# Side-chain swaps in a nanobody against Neorickettsia ribosome-binding factor A

The starting design was a 123-residue nanobody (VHH), modelled against the edge of a β-sheet and a neighbouring helix of putative ribosome-binding factor A from Neorickettsia.

Target sequence: MNPIKKLRVESLLRRKITEIINKTFGPVAAVSNVEITDNSRFATVSLQLFNGAPEPHEVENSIKAKIGKYLEMRNTPRLHFISVRTCLDALQPASQE

Starting design: DVQLVESGGGLVQPGGSLRLSCVASGFTFSSYGMGWVRQAPGKGLEWVSDISTDGRTYYADSVKGRFAISRDNAKNTLYLQMNRLKPEDTAVYYCARHSRPGDDGPGASMYIAGQGTQVTVSS

Backbone model:
């Protein structure tokens, strides 16, 4: 994939995944990055999960189930997620149990 | 609640070594594949390494041959031995659990819940 198309696909995925999250769960998670990897076969999606977010696999499954409806691409990359929990302890210097 | 507590980072000269640890709680450690993800200053998250529930290991090309991932299921602890460190390895390193039990191998989605541990490689 050429660099310009890579950036366009990454931007599209970011927007559509954000729309899915907001419509399905509300503002409990955010997309922090999307990167096309492995010769355009995969897209790594970095998510921030805030307090009140569902389990990571619930968010991921909802995105996977709905993303094809929002994408009009013949060669849609497979999504890999990296989800980061963000909580009240992450707003403080030391996050301990 | 899932907790992942990373440690072992620090300042090291190029060519040096560090061993990172991650103590896990709040889930059945042996049922999940685990891995390491890093974030260099001003950049996104980069996958580094995975270890499956049965001990198979996988590495990003950039660290292959220099890093060794391992796990101790009895101690709920994940490790990353980092050798021949380069300035490019400078990052916050996060312990990551696979999103679902039984997911194994590279390409599994990851879940990060810790603060990470800083690794700085500088002269």
């Amino acid at each position: 994939m050429n660099p310009i198309k890579k950036l366009r696909v990454e931007s599209l995925l970011r927007r559509k995944i954000t729309e899915i999250i907001n419509k399905t769960f509300g503002p409990v998670a955010a997309v922090s990055n999307v990167e096309i990897t492995d010769n355009s076969r995969f897209a790594t999606v970095s998510l921030q999960l805030f307090n009140g977010a569902p389990e990571p696999h619930e968010v991921e499954n909802s995105i996977k189930a709905k993303i094809g409806k929002y994408l009009e691409m013949r060669n849609t990359p497979r999504l890999h997620f990296i989800s980061v929990r963000t909580c009240l302890d992450a707003l403080q210097p030391a996050s301990q149990e | 609640d899932v907790q992942l507590v990373e440690s072992g980072g620090g300042l090291v000269q190029p060519g040096g070594s560090l061993r990172l640890s991650c103590v896990a709680s709040g889930f059945t450690f042996s049922s999940y594949g685990m891995g390491w993800v890093r974030q260099a200053p001003g950049k996104g998250l980069e996958w580094v390494s995975d270890i499956s529930t049965d001990g198979r290991t996988y590495y990003a090309d950039s660290v292959k041959g220099r890093f060794a991932i391992s796990r101790d299921n009895a101690k709920n602890t994940l490790y990353l031995q980092m050798n021949r460190l380069k300035p490019e390895d400078t990052a916050v390193y996060y312990c990551a659990r696979h999103s679902r039990p039984g997911d194994d191998g590279p390409g599994a989605s990851m879940y990060i819940a810790g603060q990470g541990t800083q690794v700085t490689v500088s002269s």

Nothing was measured in a lab: the structures and the effect of every swap were computational predictions. Residues are numbered sequentially along each chain, not by an antibody scheme.

The binder's CDR3 loop paired with a target strand, with backbone hydrogen bonds from binder M110 to target F81 and S83, and from binder I112 to target S83 and R85. Between them, binder Y111 lay against target L49, P56, S83 and R85. Binder I112 covered target I82 and V84, and binder framework residue L45 also met I82. Binder S109 touched target F81, while binder S99 and R100 reached the target helix that carries H57, E60 and N61.

## 1. S109Y

Binder S109 rested on target F81 and hydrogen-bonded to its backbone. With tyrosine in its place, predicted affinity was lower, and serine stayed. The variant could not be placed reliably on the target, so its contacts were unknown. A large ring may be hard to fit so close to the target backbone.

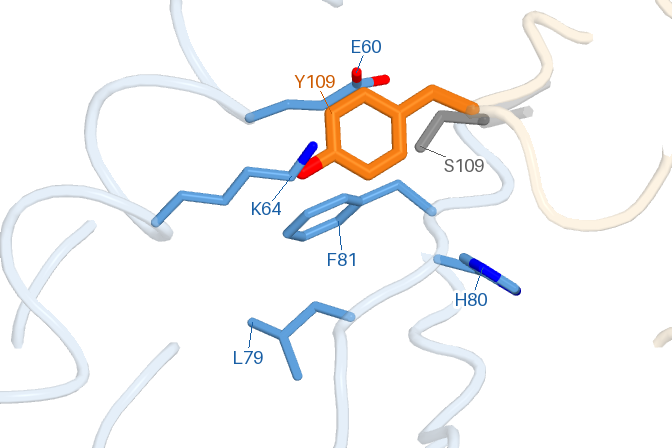
Binder swap S109Y, laid onto the earlier design's pose, with the old side chain in gray, the new one in orange and target E60, K64, L79, H80 and F81 in blue. In every panel, a dashed line is a polar contact in that particular model; the text counts only contacts that most of the models share.

## 2. S99Q

The hydroxyl of binder S99 formed a hydrogen bond with E60 on the target helix. The glutamine variant ranked lower and was dropped. No dependable binding pose emerged. Glutamine can also donate hydrogen bonds, but it may be too long for a gap that serine already spanned.

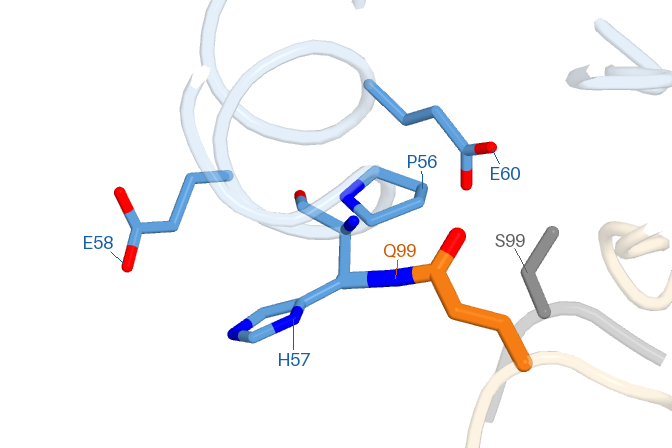
Binder swap S99Q beside target P56, H57, E58 and E60.

## 3. M110G

Binder M110 held target F81 and S83 through its backbone, and this swap removed its side chain. The change was expected to hurt and was not kept. The binder's position became uncertain. Glycine retains the groups needed for strand pairing, but its flexibility probably made the extended shape harder to hold.

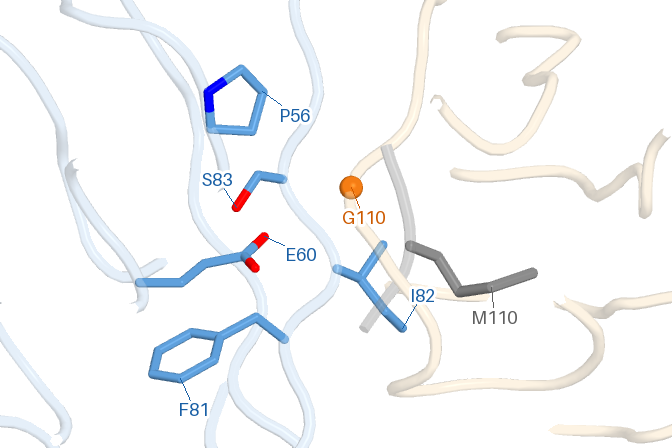
Binder swap M110G with target P56, E60, F81, I82 and S83.

## 4. R100H

At the helix, binder R100 lay against target H57 and hydrogen-bonded to target N61. Histidine here was expected to give a weaker binder, so arginine remained. The modelled pose was too uncertain to read. Being shorter and mostly uncharged, histidine may have been unable to reach and engage the same partners.

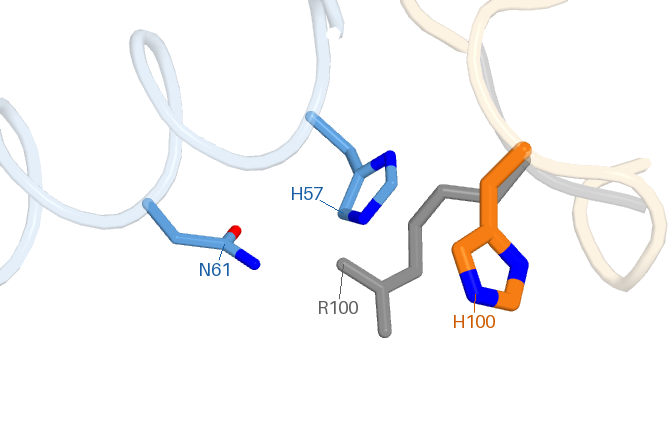
Binder swap R100H near target H57 and N61.

## 5. S99D

This variant put aspartate at binder S99, the hydrogen-bond partner of target E60. Predicted affinity was lower, and the starting design remained the best design so far. There was no trustworthy pose to inspect, but replacing a hydrogen-bond donor with a negative charge facing glutamate was a plausible cause.

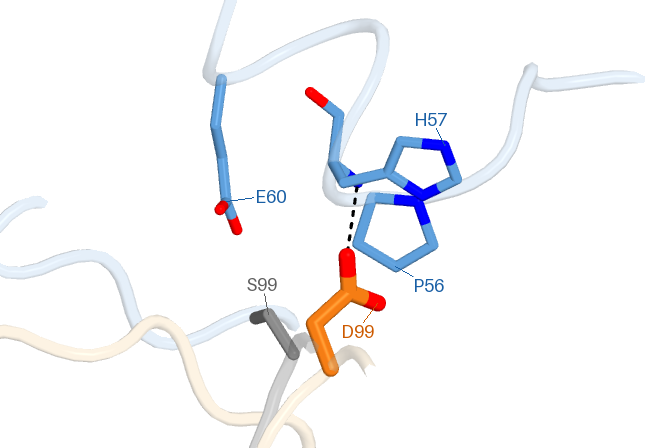
Binder swap S99D with target P56, H57 and E60.

## 6. S109D

Binder S109, whose contacts were with target F81, was swapped for aspartate. Predicted affinity was far higher, and the variant became the best design so far.

D109 kept both the packing against F81 and the hydrogen bond to its backbone, and added a salt bridge with target K64. It also sat against target E60, a like charge. Meanwhile binder R100 gained a salt bridge with E60 and came near the positive K64. The likely explanation was a complementary cluster of charges, in which the binder's acid and base met the target's base and acid, and attraction outweighed repulsion.

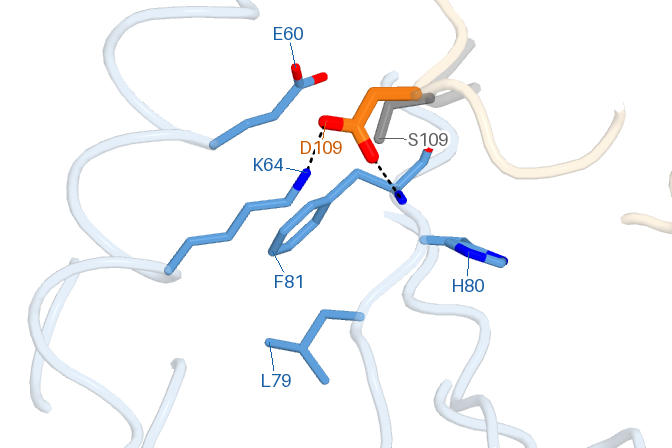
Binder swap S109D among target E60, K64, L79, H80 and F81.

## 7. M110L

With D109 in place, leucine replaced binder M110, which was paired through its backbone with target F81 and S83. The swap was expected to help and was carried forward alongside D109. L110 preserved the pairing and added side-chain contact with target I82. Leucine is hydrophobic and less flexible than methionine, so it may have settled more readily against this nonpolar part of the strand.

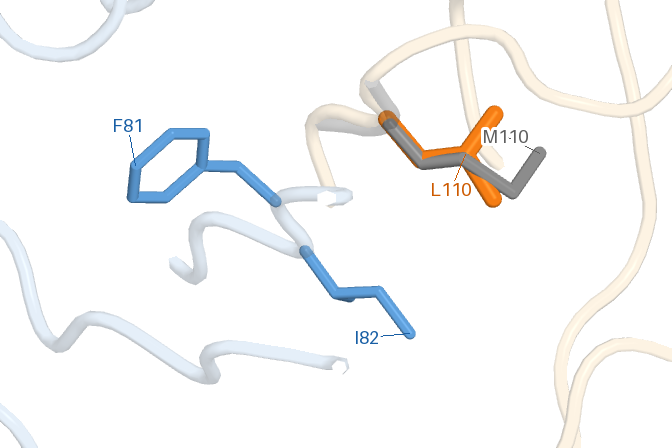
Binder swap M110L next to target F81 and I82.

## 8. D109S

Binder D109, which touched target E60 and F81 and formed a salt bridge with K64, was returned to serine while L110 stayed. The variant ranked far lower, so aspartate was retained. Serine kept only the contacts with F81. The result supported the inference that the charge pairing mattered, and L110 did not make up for the loss of aspartate.

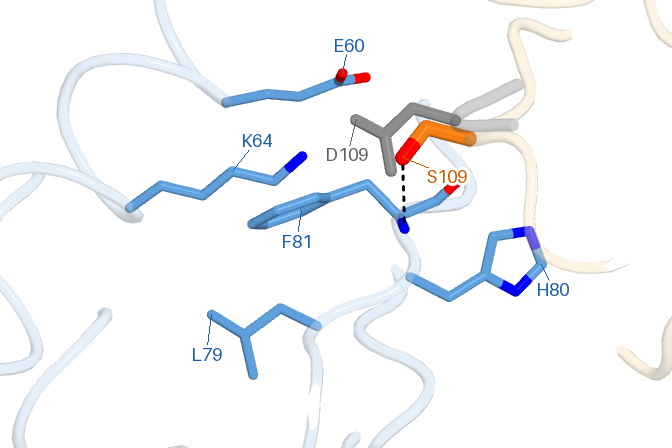
Binder swap D109S with target E60, K64, L79, H80 and F81.

## 9. L110F

Phenylalanine was tried at binder L110, which leaned on target I82 and paired with F81 and S83. This was expected to be a much weaker binder and was set aside. F110 kept those contacts and also reached target H80, but a hydrogen bond from the backbone of binder A113 to target R85 disappeared. The ring may have shifted the loop enough to loosen its far end, despite the added local contact.

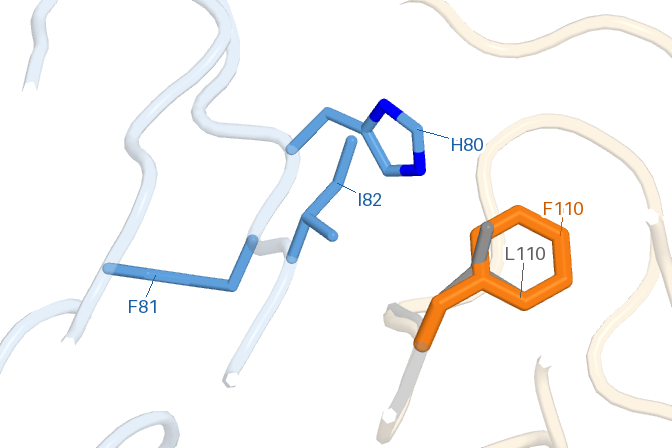
Binder swap L110F beside target H80, F81 and I82.

## 10. L110I

Binder L110, lying against target I82, was exchanged for its isomer isoleucine. Predicted affinity was lower, and leucine stayed. I110 had the same target partners, yet the backbones of binder V2 and A113 both lost hydrogen bonds to target R85. Isoleucine branches closer to the backbone, which may have nudged the strand and suggested that shape mattered as well as hydrophobicity.

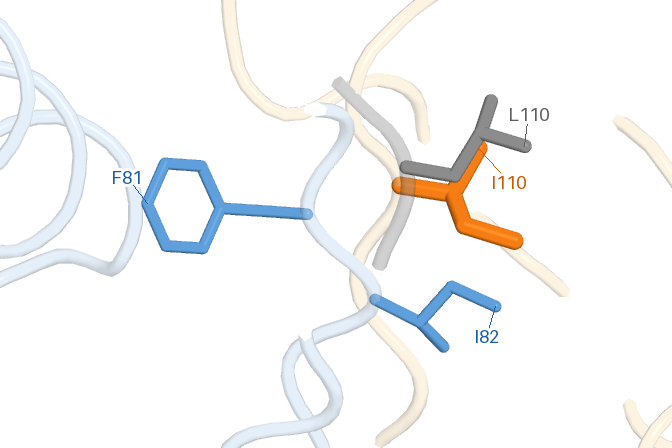
Binder swap L110I with target F81 and I82.

## 11. Y111R

The ring of binder Y111 sat between sheet and helix, against target L49, P56, S83 and R85. Swapping it for arginine was expected to hurt greatly, and tyrosine was kept. The prediction gave no reliable arrangement of the complex. A flexible, positive side chain was probably a poor substitute for a broad ring in a partly nonpolar site bordered by R85.

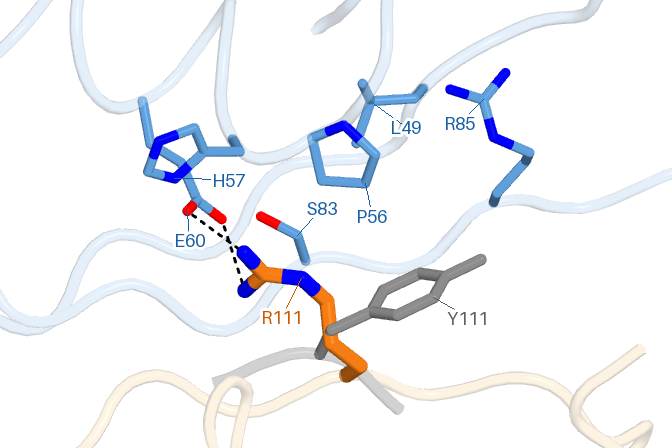
Binder swap Y111R among target L49, P56, H57, E60, S83 and R85.

## 12. D109E

Glutamate lengthened binder D109 by one carbon, at the spot where it met target E60, K64 and F81. The variant ranked far below the best design so far and was discarded.

E109 kept the salt bridge and the other contacts and also touched target H80, while binder R97 gained a salt bridge with target E55. However, binder L45, L110 and I112 all lost contact with target I82. Making room for the longer acid seemed to pull the hydrophobic part of the interface apart, a cost that the extra salt bridge did not repay.

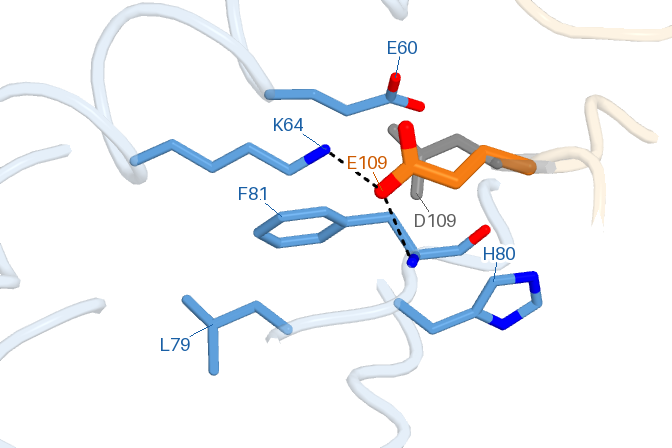
Binder swap D109E near target E60, K64, L79, H80 and F81.

## 13. I112W

Binder I112 covered target I82 and V84 while its backbone paired with S83 and R85. With tryptophan there, predicted affinity was far lower, so isoleucine remained. The variant had no well-defined position on the target. The bulky indole may have kept the two strands from approaching closely enough to pair.

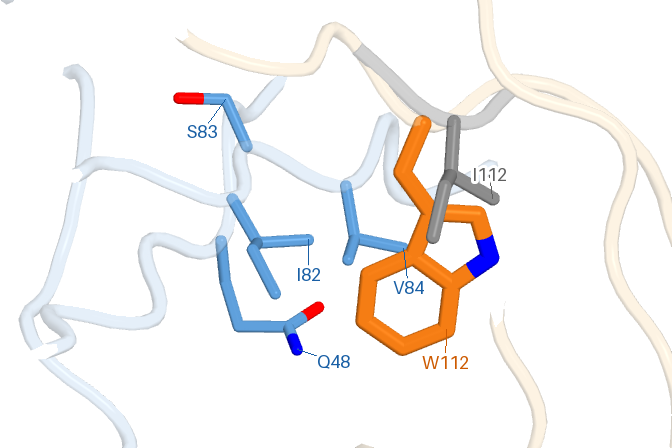
Binder swap I112W, laid onto the earlier design's pose, with target Q48, I82, S83 and V84.

## 14. Y111H

Histidine offered a smaller ring at binder Y111, which contacted target L49, P56, S83 and R85. The result was expected to be a much weaker binder and was not carried forward.

Of those partners H111 kept only P56, and it formed a hydrogen bond with target E60. Binder R100 lost its salt bridge with E60 and its hydrogen bond to target N61, and binder V2 lost its bond to R85, although binder V37 gained contact with target I82. Histidine probably underfilled the site and may also have competed with R100 for E60.

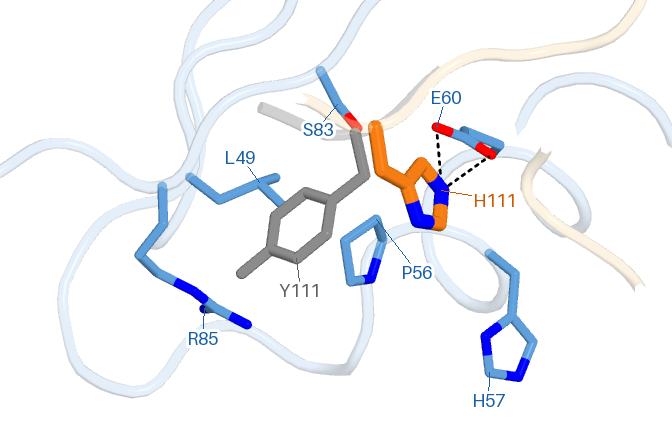
Binder swap Y111H with target L49, P56, H57, E60, S83 and R85.

## 15. L110R

Arginine replaced binder L110, whose side chain met target I82. Predicted affinity fell sharply, and leucine was retained. R110 still made the backbone bonds to target F81 and S83 but no longer touched I82. Methionine had lacked that contact too, so the cost may also have reflected placing a charge beside a nonpolar surface.

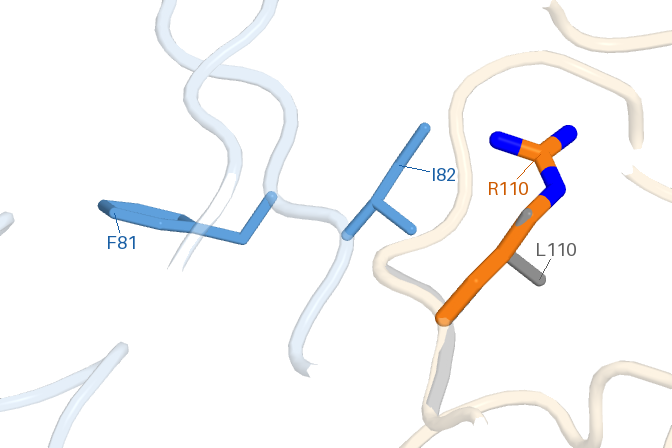
Binder swap L110R next to target F81 and I82.

## 16. A108L

Binder A108, which only grazed target F81, was enlarged to leucine. The variant ranked lower, so alanine stayed. L108 made just glancing contact with target H80 and F81, and binder L110 lost its contact with target I82. The added bulk apparently found no pocket to fill and may have disturbed the loop.

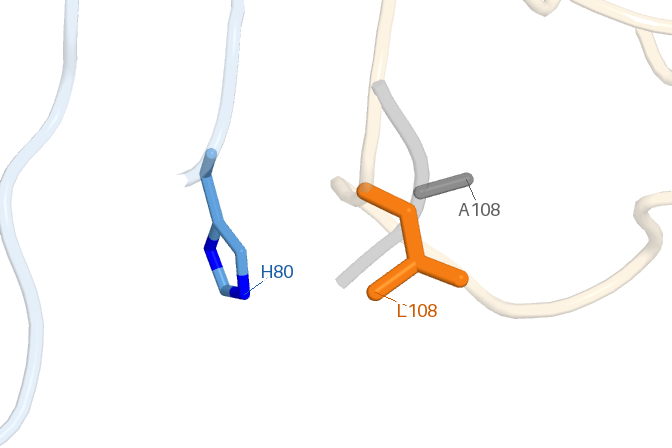
Binder swap A108L near target H80.

## 17. G107R

Binder G107, which only brushed target H80, was changed to arginine. This variant was expected to be a stronger binder and became the best design so far.

R107 formed a salt bridge with D38 in a target loop and lay against target F42 and H80. In the binder framework, V37 gained contact with target I82, and W47 with target H80. Arginine likely suited the site because its long side chain could rest along the rings while its charged tip reached the acid, widening the interface.

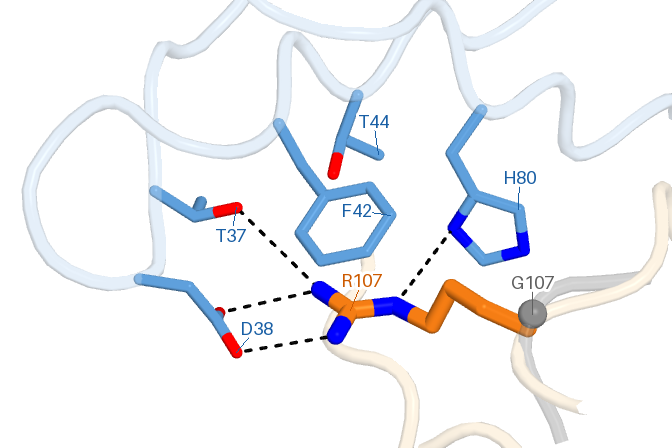
Binder swap G107R among target T37, D38, F42, T44 and H80.

## The best design overall

The best design combined S109D, M110L and G107R, and its predicted affinity was far higher than that of the starting design.

Final sequence: DVQLVESGGGLVQPGGSLRLSCVASGFTFSSYGMGWVRQAPGKGLEWVSDISTDGRTYYADSVKGRFAISRDNAKNTLYLQMNRLKPEDTAVYYCARHSRPGDDGPRADLYIAGQGTQVTVSS

Its interface was predicted with confidence. The original strand pairing remained, flanked by hydrogen bonds from the backbone of binder A108 to target H80 and from those of binder V2 and A113 to target R85. Binder L110 no longer showed its contact with target I82, so that contact may not fully explain the advantage of leucine.

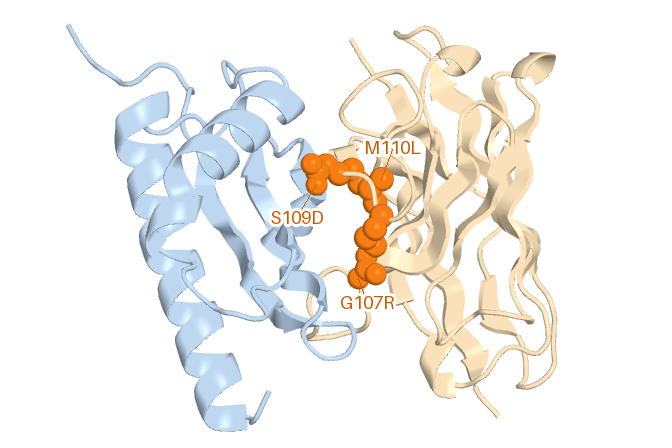
The whole final complex, with the target in pale blue, the binder in pale orange and the side chains changed by G107R, S109D and M110L as orange spheres.

## What this target wants from a binder

The predictions favored a binder strand paired with target F81, S83 and R85, with closely fitting side chains along it. That meant leucine at binder position 110, tyrosine at 111 to fill the site by target L49 and P56, and isoleucine at 112 to cover target I82 and V84, with the framework also closing around I82.

Around that core, they favored matched charges of suitable reach: binder D109 for target K64, binder R100 for target E60, and binder R107 for target D38. At binder position 99, the small hydrogen-bond donor serine was preferred to glutamine or aspartate.

On the binder, the predictions argued against extra bulk at 108, 109 and 112, and against glycine, β-branching, an aromatic ring or a positive charge at 110. They also disfavored histidine at 100, and histidine or arginine at 111. Variants that gained a local contact while giving up the packing around target I82 or the hydrogen bonds to target R85 ranked lower, so a swap was best judged across the whole interface.